Residue edits in an antibody Fv directed at SH3 and cysteine-rich domain-containing protein 3-like

The target is SH3 and cysteine-rich domain-containing protein 3-like, from Gnathostomata; the sequence used may be a single domain of it.

Target sequence: GPQCSSPPPLFRQGKIGEKIGYFPPNFIIRVRAGERVHKVTRSFVGNREIGQITLKKDQIVVQKGEEVNGYVKVYTGRKVGLFPVGFLQEI

The first parent sequence is an antibody Fv, with each chain numbered sequentially from its first residue: VH: DVQLVESGGGLVQPGGSRKLSCSASGFTFDYHAMHWVRQAPEKGLEWVAYIENTRSRKYYADTVKGRFTISRDDPKNTLFLQMTSLRSEDTAMYYCVREEYGAAGSKLDFWGQGTTLTVSS VL: DIVMTQATSSVPVTPGESVSISCRSSKSLRFEFGINMLYWFLQRPGQSPQLLIYRAYVRASGVPDRFSGSGSGTAFTLTISRLEAEDVGVYYCMQTLKYPYTFGAGTKLELK

Here is the predicted structure of the unmutated complex.
């Protein structure tokens, strides 16, 4: 699974209740009840004019809401934007 | 060159089963979600099914839910539609369709030539 | 399900004229950032459908600029200026806001 990649994600949290984030140890991402956590599996340069976010492979994000038109809204602890659902893997 | 080639159609009796295949080439198959869209003779287009590139999510039109299963074999660049309990209203040309991910946000950007399924006694 | 309605089933046309094709949805197709999840396809006789317009007004790659899309919310229009004989076929609108994705019934352009 994603944990066998370098560097592995720290571990899965955030499936129920508020949880701390999984980015580098110095970063904390809060996860609310029912929110899903993903690892980025492919880097993507977003088009900011239509609300897309640029992320790199192996970043951890929290899904906000449901997929629409192949994209989901994701939160990185600092930024929010639309990202291709197919370039995410739930952890 | 992007290519999508459907196969496996033909004549089937009502209540029967059939598996359609779509062979993909010219692009990185496992980066794309895929769809099946069908068109009954002299009728309009009907979206049938969707499979995410990760295979985590599948969606179906209500008219086929419970009878059709979409699947994919990414190492072989192949999309499938397993059909069971076929009815005469399933008679149609079945198209394999690619979903494009990208900054443009387009969908259903490339269509195969189709394979015809005829369900008739 | 979101119902897509193309009220006109067939339009006889002459090369060189401008033609408009209407499409309405049972629910607003507007999404965040002012984006409308409405697509247009052309199916020429004997061919597979071809994507023409996505997000209501953006032309797909290789589509001539005589094709333009407009509208928002629940009402959309595809306009073909200086129609050419190769533009005959059936035009379909489709929404991608919610599953199941749904098409209009199609509007056929055919030479007089």
């Amino acid at each position: 699974g994603p944990q066998c990649s370098s560097p592995p994600p720290l571990f899965r949290q955030g499936k129920i209740g508020e949880k701390i984030g999984y980015f580098p140890p110095n970063f904390i991402i809060r996860v609310r009840a029912g929110e899903r956590v993903h690892k980025v599996t492919r880097s993507f340069v977003g088009n900011r004019e239509i609300g897309q976010i640029t992320l790199k492979k192996d970043q951890i994000v929290v899904q906000k809401g449901e997929e629409v038109n192949g994209y989901v809204k994701v939160y990185t602890g600092r930024k929010v934007g639309l990202f291709p659902v197919g370039f995410l893997q739930e952890i | 060159d992007v290519q999508l080639v459907e196969s496996g159609g033909g004549l089937v009796q009502p209540g029967g089963s059939r598996k359609l295949s779509c062979s993909a080439s010219g692009f990185t198959f496992d980066y794309h979600a895929m769809h099946w869209v069908r068109q009954a003779p002299e009728k309009g287009l009907e979206w049938v099914a969707y499979i995410e590139n990760t295979r985590s999510r599948k969606y179906y039109a209500d008219t086929v839910k419970g009878r059709f299963t979409i699947s994919r074999d990414d190492p072989k660049n192949t999309l499938f539609l397993q059909m069971t309990s076929l009815r005469s209203e399933d008679t149609a040309m079945y198209y394999c369709v690619r979903e494009e991910y990208g900054a443009a946000g387009s969908k259903l950007d490339f269509w195969g030539q189709g394979t015809t399924l005829t369900v008739s006694s | 399900d979101i119902v897509m309605t193309q009220a006109t089933s067939s339009v006889p046309v002459t090369p060189g004229e401008s033609v408009s094709i209407s499409c309405r949805s049972s629910k607003s197709l507007r999404f965040e950032f002012g984006i409308n999840m409405l697509y247009w396809f052309l199916q020429r006789p004997g061919q597979s459908p071809q994507l023409l317009i996505y997000r209501a007004y953006v032309r797909a790659s290789g589509v001539p600029d005589r094709f333009s899309g407009s509208g928002s919310g629940t009402a959309f229009t595809l306009t073909i200026s200086r129609l050419e004989a190769e533009d005959v076929g059936v035009y379909y609108c489709m929404q991608t806001l919610k599953y199941p994705y749904t098409f209009g019934a199609g509007t056929k352009l055919e030479l007089k």

The structures and the effects of the edits are all computed from modelled interfaces; none is measured by experiment.

The first variant carries the light-chain edit F31->L, in CDR-L1. It is predicted to impair binding by a large margin, and the parent sequence is kept. In the parent sequence, light-chain F31 lies against target V68 and L82, two aliphatic side chains. The model of the variant is too uncertain to show what L31 touches. Leucine is also hydrophobic, so the loss probably reflects the missing aromatic ring rather than a change in polarity.

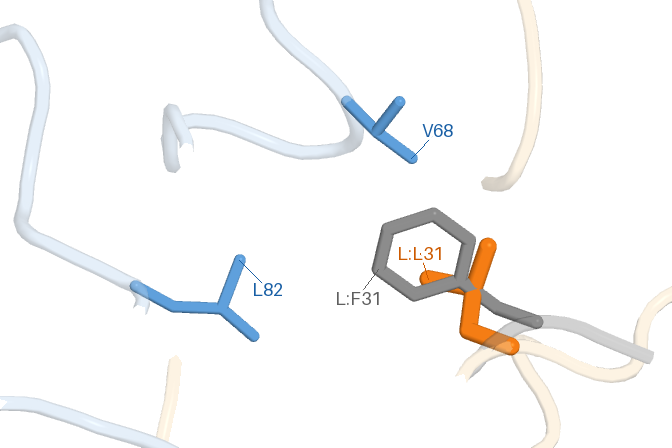
Close-up of the light-chain edit F31->L, with the old side chain in gray, the new one in orange and target residues V68 and L82 in blue. Only one of the repeated predictions is pictured each time, with dashes for its possible hydrogen bonds; the text goes by what most predictions agree on, which may be fewer bonds.

The next variant changes the neighbouring light-chain residue, E32->L. Predicted binding is reduced, and the edit is not kept. Light-chain E32 forms a salt bridge with target K73 in the parent sequence. Leucine has no charge to offer the lysine, which is the likely reason for the loss, although the variant's own contacts cannot be read with confidence.

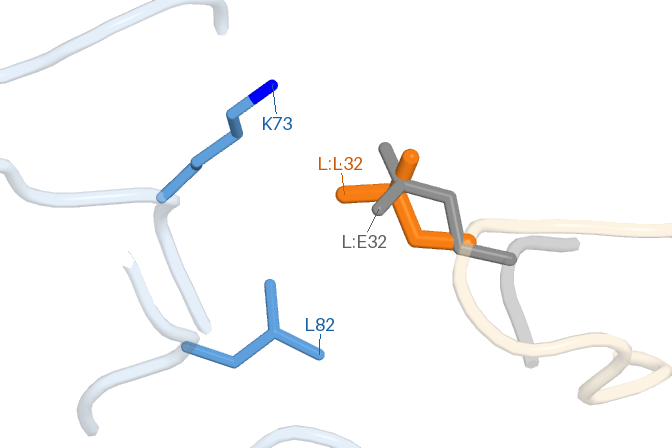
Close-up of the light-chain edit E32->L, with target residues K73 and L82 drawn.

Two edits are then made together, heavy-chain Y31->D in CDR-H1 and light-chain F31->Q in CDR-L1. The pair is predicted to bind much more weakly than the parent sequence, which stays in place. Before the edits, heavy-chain Y31 rests on target R42, and light-chain F31 covers target V68 and L82. The modelled pose is not reliable enough to say what replaces these contacts. Glutamine is polar and has no ring, so it is probably a poor match for the valine and leucine, but the share of each edit in the loss is unknown.

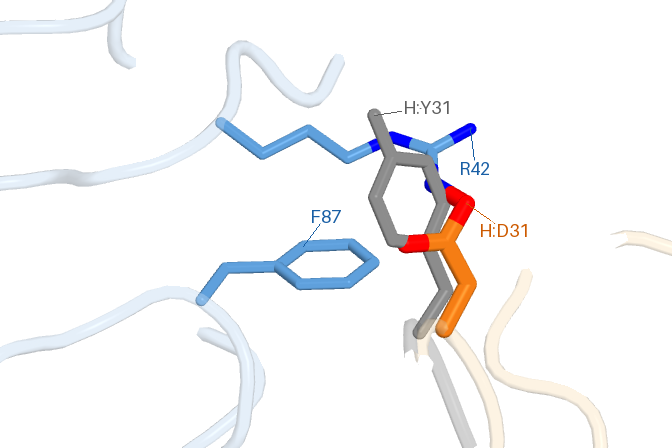
Close-up of the heavy-chain edit Y31->D, with target residues R42 and F87 drawn.

The following variant combines heavy-chain Y101->F, in CDR-H3, with three CDR-L1 edits in the light chain: F31->Y, E32->Q and F33->L. Predicted binding is greatly reduced, and none of the four is carried forward. In the parent sequence, heavy-chain Y101 packs against target G70, P84, G86 and F87. Light-chain F33 packs against target I50, G51 and L82, while light-chain E32 pairs with target K73. Glutamine at position 32 removes the negative charge facing that lysine, which may contribute to the loss. The variant has no dependable pose, and the four effects cannot be separated here.

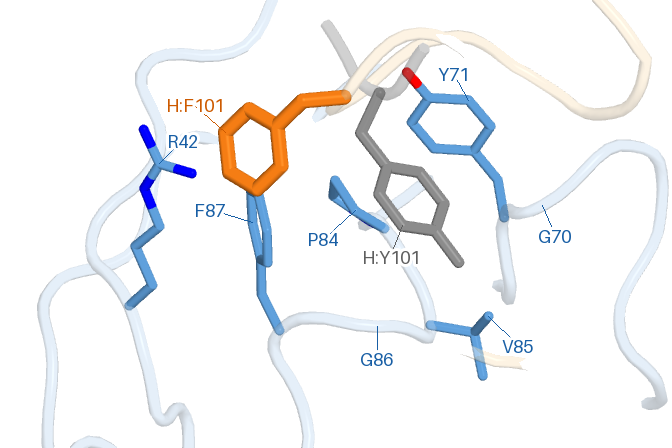
Close-up of the heavy-chain edit Y101->F, with the variant laid onto the earlier design's pose and target residues R42, G70, Y71, P84, V85, G86 and F87 drawn.

Four other edits are tested as a group: heavy-chain T54->V, Y101->W and G102->A, and light-chain Y101->D. The group is predicted to impair binding severely, so the parent sequence is unchanged. Heavy-chain Y101 sits among target G70, P84, G86 and F87, and the backbone of heavy-chain G102 hydrogen-bonds to target Y71. Heavy-chain T54 and light-chain Y101 make only slight contacts, the former with target G86 and L88, the latter with target E67 and N69. Aspartate at light-chain position 101 would bring a negative charge towards target E67, which may be unfavourable. No new contacts can be assigned, and the edit responsible is not identified.

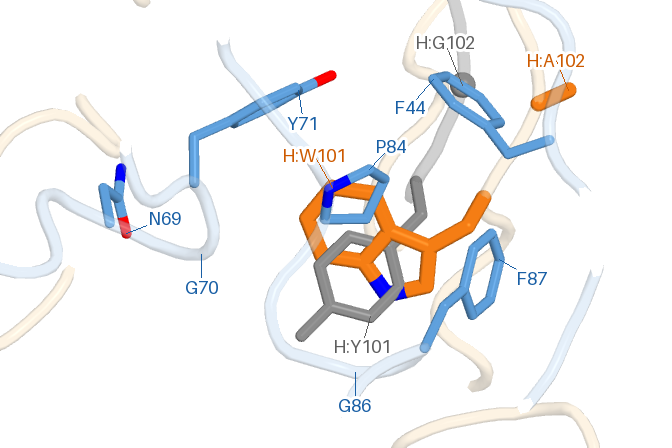
Close-up of the heavy-chain edits Y101->W and G102->A, with target residues F44, N69, G70, Y71, P84, G86 and F87 drawn.

The light-chain edit F31->Y is now made alone. It is predicted to improve binding, and Y31 becomes part of the parent sequence. The tyrosine keeps the contacts of the phenylalanine, lying against target V68 and L82. It retains the aromatic ring that leucine and glutamine lack and adds a polar hydroxyl, which may suit a site that is only partly buried. The result also suggests that F31->Y is not what harmed the earlier four-edit variant containing it.

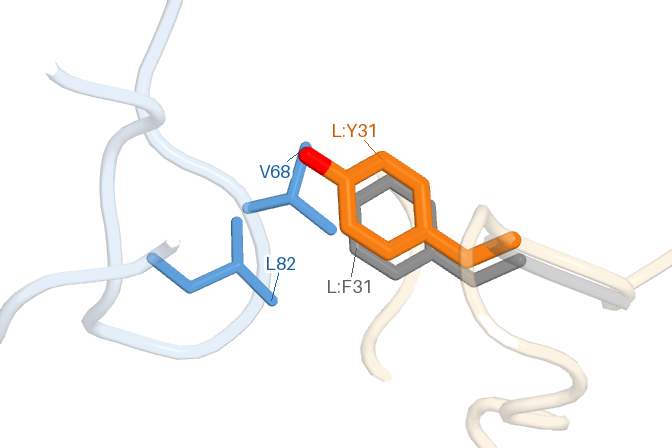
Close-up of the light-chain edit F31->Y, with target residues V68 and L82 drawn.

In CDR-H2, the heavy-chain edit R57->H gives a variant that is predicted to bind more weakly than the parent sequence, and the arginine is retained. Heavy-chain R57 lies close to target R36, a pairing of like charges. Histidine instead forms a hydrogen bond to R36. That change looks favourable on paper, so the contacts do not explain the predicted loss.

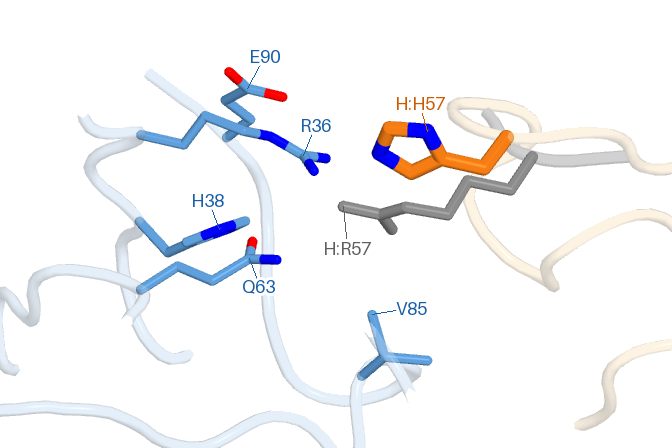
Close-up of the heavy-chain edit R57->H, with target residues R36, H38, Q63, V85 and E90 drawn.

Two proline edits follow, heavy-chain A103->P in CDR-H3 and light-chain T96->P in CDR-L3. Predicted binding is essentially unchanged, and neither edit is kept. The backbone of heavy-chain residue 103 keeps its hydrogen bond to target N47, and the proline adds packing against target F44. Light-chain P96 still packs on target N69 but loses the hydrogen bond that T96 makes there. A small hydrophobic gain on one chain may offset a polar loss on the other.

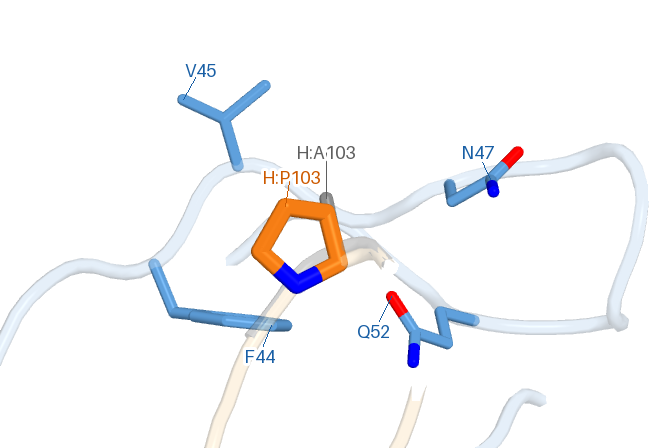
Close-up of the heavy-chain edit A103->P, with target residues F44, V45, N47 and Q52 drawn.

The next variant pairs heavy-chain E52->L, in CDR-H2, with light-chain M37->L, in CDR-L1. Together they are predicted to improve binding, and both enter the parent sequence. Heavy-chain E52 packs on target V85; L52 does so too and also reaches target G86. Light-chain residue 37 stays against target N69 with either side chain. Nearby, heavy-chain R57 gains packing on target V85, while light-chain T96 loses its packing on N69. An uncharged, aliphatic leucine probably suits the valine better than a glutamate does, though the pair does not isolate that effect.

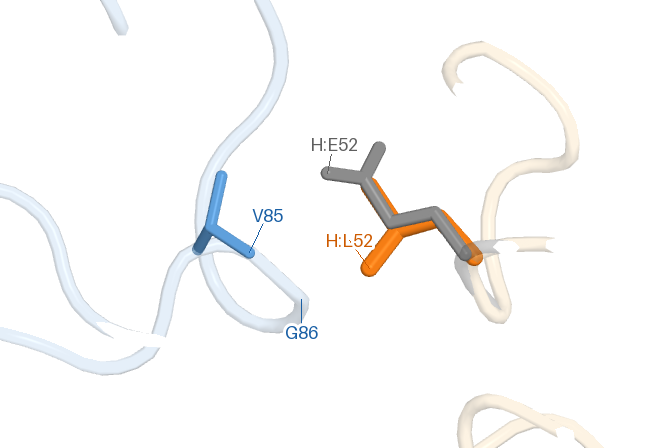
Close-up of the heavy-chain edit E52->L, with target residues V85 and G86 drawn.

Heavy-chain A103->N and light-chain T96->S are then made together. The variant is predicted to bind about as well as the parent sequence, and the edits are set aside. Heavy-chain N103 keeps the packing of A103 on target N47 and adds a hydrogen bond from its backbone. Light-chain S96 preserves the hydrogen bond of T96 to target N69, as expected of another small hydroxyl side chain.

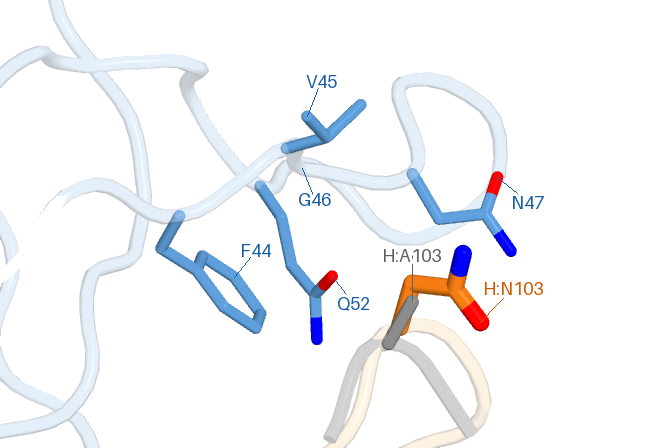
Close-up of the heavy-chain edit A103->N, with target residues F44, V45, G46, N47 and Q52 drawn.

With heavy-chain Y101->V and light-chain R55->Y, in CDR-H3 and CDR-L2, there is no clear change in predicted binding, and the parent sequence is retained. Heavy-chain Y101 packs on target G70, P84 and F87, whereas the smaller V101 keeps only F87. Light-chain Y55 gives up the packing of R55 on target I50 for a hydrogen bond to target N69. The backbone of heavy-chain A103 also gains a hydrogen bond to target Q52. These polar gains may compensate for the packing lost with the tyrosine ring.

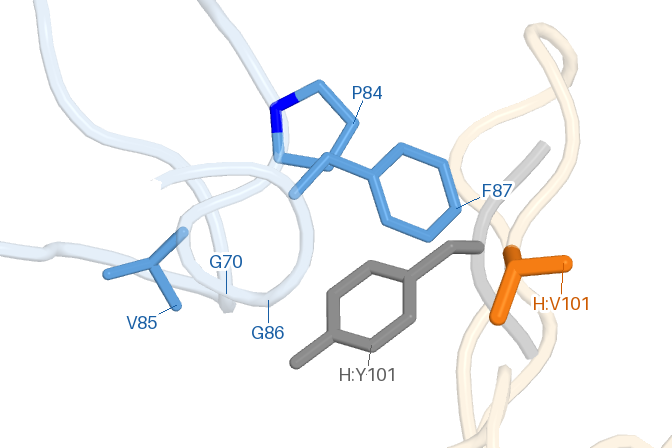
Close-up of the heavy-chain edit Y101->V, with target residues G70, P84, V85, G86 and F87 drawn.

A four-edit variant joins heavy-chain Y31->R and Y59->Q with light-chain Y31->I and L97->V. Predicted binding is reduced, and all four edits are dropped. Heavy-chain R31 still packs on target R42 but places like charges near each other. Light-chain I31 loses the steady contacts of Y31 with target V68 and L82, and heavy-chain Q59 loses a slight contact with target E67. Light-chain residue 97 grazes target V68 before and after. Heavy-chain R57 exchanges its packing on target V85 for a salt bridge with target E67, which evidently does not rescue the variant in the model. The missing light-chain ring is a plausible contributor, but the edits are not separated.

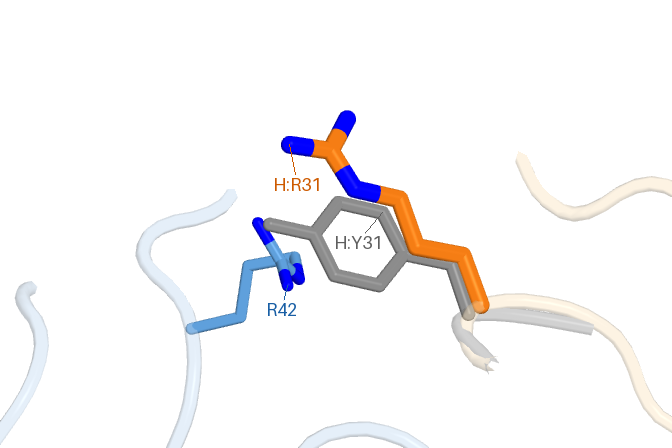
Close-up of the heavy-chain edit Y31->R, with target residue R42 drawn.

Heavy-chain Y31->N and light-chain L37->F, both in first CDR loops, make up the next variant. It is predicted to bind far more weakly, and the parent sequence stands. Heavy-chain N31 replaces the packing of Y31 on target R42 with a hydrogen bond to the same residue. Light-chain F37 keeps target N69 and adds target V68, while heavy-chain R57 gains a salt bridge with target E67. Most of these changes look favourable, so the contacts do not account for so large a predicted loss.

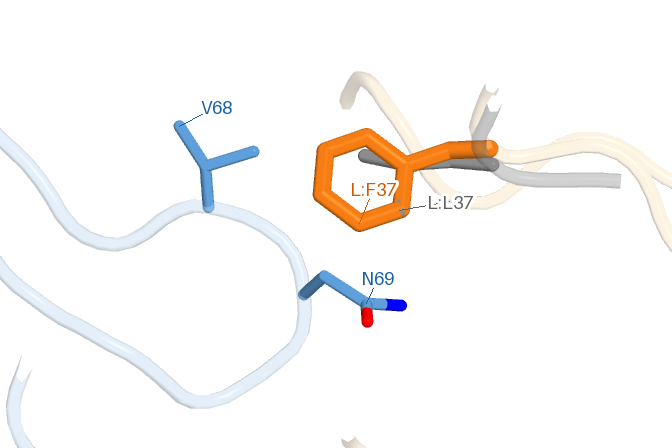
Close-up of the light-chain edit L37->F, with target residues V68 and N69 drawn.

Four heavy-chain edits come next: T54->K in CDR-H2, and G102->T, A103->N and S106->A in CDR-H3. As a set they are predicted to improve binding, and all four are carried forward. The backbone of T102 keeps the hydrogen bond to target Y71 and gains one to target Q52. A106 packs on target N69 and Y71, where S106 had no steady contact, and the backbone of N103 hydrogen-bonds to target N47. Heavy-chain Y31 now also meets target F87, and Y101 meets target V85. There are costs: heavy-chain N53 loses its contacts with target G86, L52 no longer reaches G86, K54 has no steady contact, and heavy-chain E99 lies near the like-charged target E67. The added CDR-H3 contacts may outweigh these losses, but no single edit can be credited.

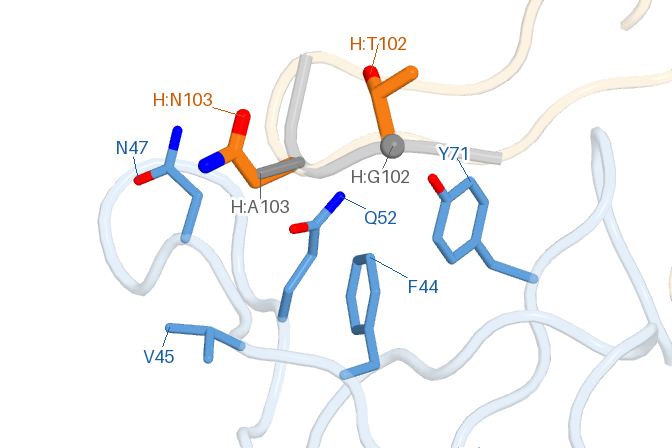
Close-up of the heavy-chain edits A103->N and G102->T, with target residues F44, V45, N47, Q52 and Y71 drawn.

The heavy-chain edit N103->T leaves predicted binding unchanged, and N103 is kept. The backbone hydrogen bond to target N47 remains, and T103 adds packing on target F44, while light-chain F33 loses its packing on target L82. The small gain and loss may cancel.

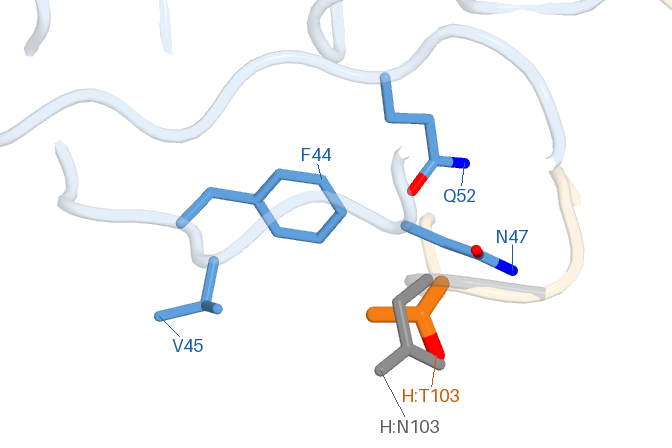
Close-up of the heavy-chain edit N103->T, with target residues F44, V45, N47 and Q52 drawn.

The best design overall is therefore the parent sequence with heavy-chain L52, K54, T102, N103 and A106 and light-chain Y31 and L37. It is predicted to bind far more tightly than the starting antibody: VH: DVQLVESGGGLVQPGGSRKLSCSASGFTFDYHAMHWVRQAPEKGLEWVAYILNKRSRKYYADTVKGRFTISRDDPKNTLFLQMTSLRSEDTAMYYCVREEYTNAGAKLDFWGQGTTLTVSS VL: DIVMTQATSSVPVTPGESVSISCRSSKSLRYEFGINLLYWFLQRPGQSPQLLIYRAYVRASGVPDRFSGSGSGTAFTLTISRLEAEDVGVYYCMQTLKYPYTFGAGTKLELK

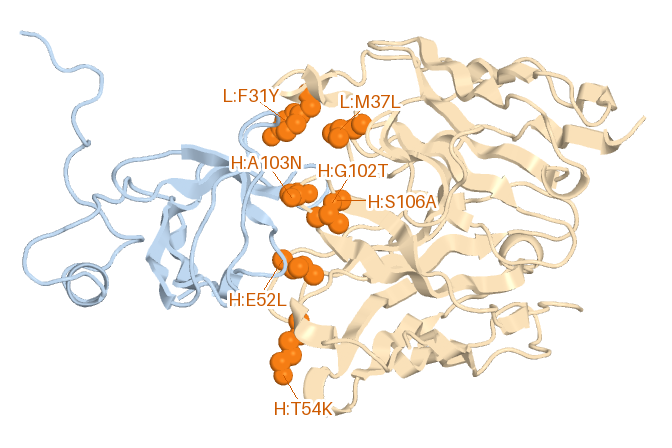
The whole final complex, with the target in pale blue, the binder in pale orange and the side chains that differ from the start as orange spheres.

Taken together, the predictions favor a binder that matches a mixed surface of aliphatic, aromatic and charged target residues. The clearest position is light-chain 31, beside target V68 and L82. It favors an aromatic side chain, with tyrosine ahead of phenylalanine; leucine alone is predicted to be much worse, and glutamine and isoleucine appear only in weaker combinations. Light-chain 32 favors an acidic residue to pair with target K73, since leucine alone is predicted to weaken binding.

In the heavy chain, leucine at position 52 is a reasonable choice beside target V85, although its benefit was seen only together with light-chain M37->L. Arginine at position 57 is favored over histidine. In the final model it forms a salt bridge with target E66, but the contacts do not explain why histidine fares worse. Tyrosine at position 31, near target R42 and F87, is the prudent choice: aspartate, arginine and asparagine all occur in variants with weaker predicted binding, each alongside other edits. Tyrosine at position 101 makes broad contact with the target around P84 and F87, yet its importance is unsettled, because valine was tolerated in a pair while phenylalanine and tryptophan appeared only in losing groups.

Other positions are more permissive. Heavy-chain 103 accepts asparagine or threonine with no predicted difference, and its contact with target N47 comes largely through the backbone. Light-chain 96 tolerates serine or proline, at least in the pairs tested. Threonine at heavy-chain 102 and alanine at 106 belong to a favorable set, but their separate contributions remain unknown. The main things to avoid are removing the aromatic ring at light-chain 31 and removing the negative charge opposite target K73. A new contact is not sufficient grounds for accepting an edit, as several variants gain hydrogen bonds or salt bridges and are still predicted to bind more weakly.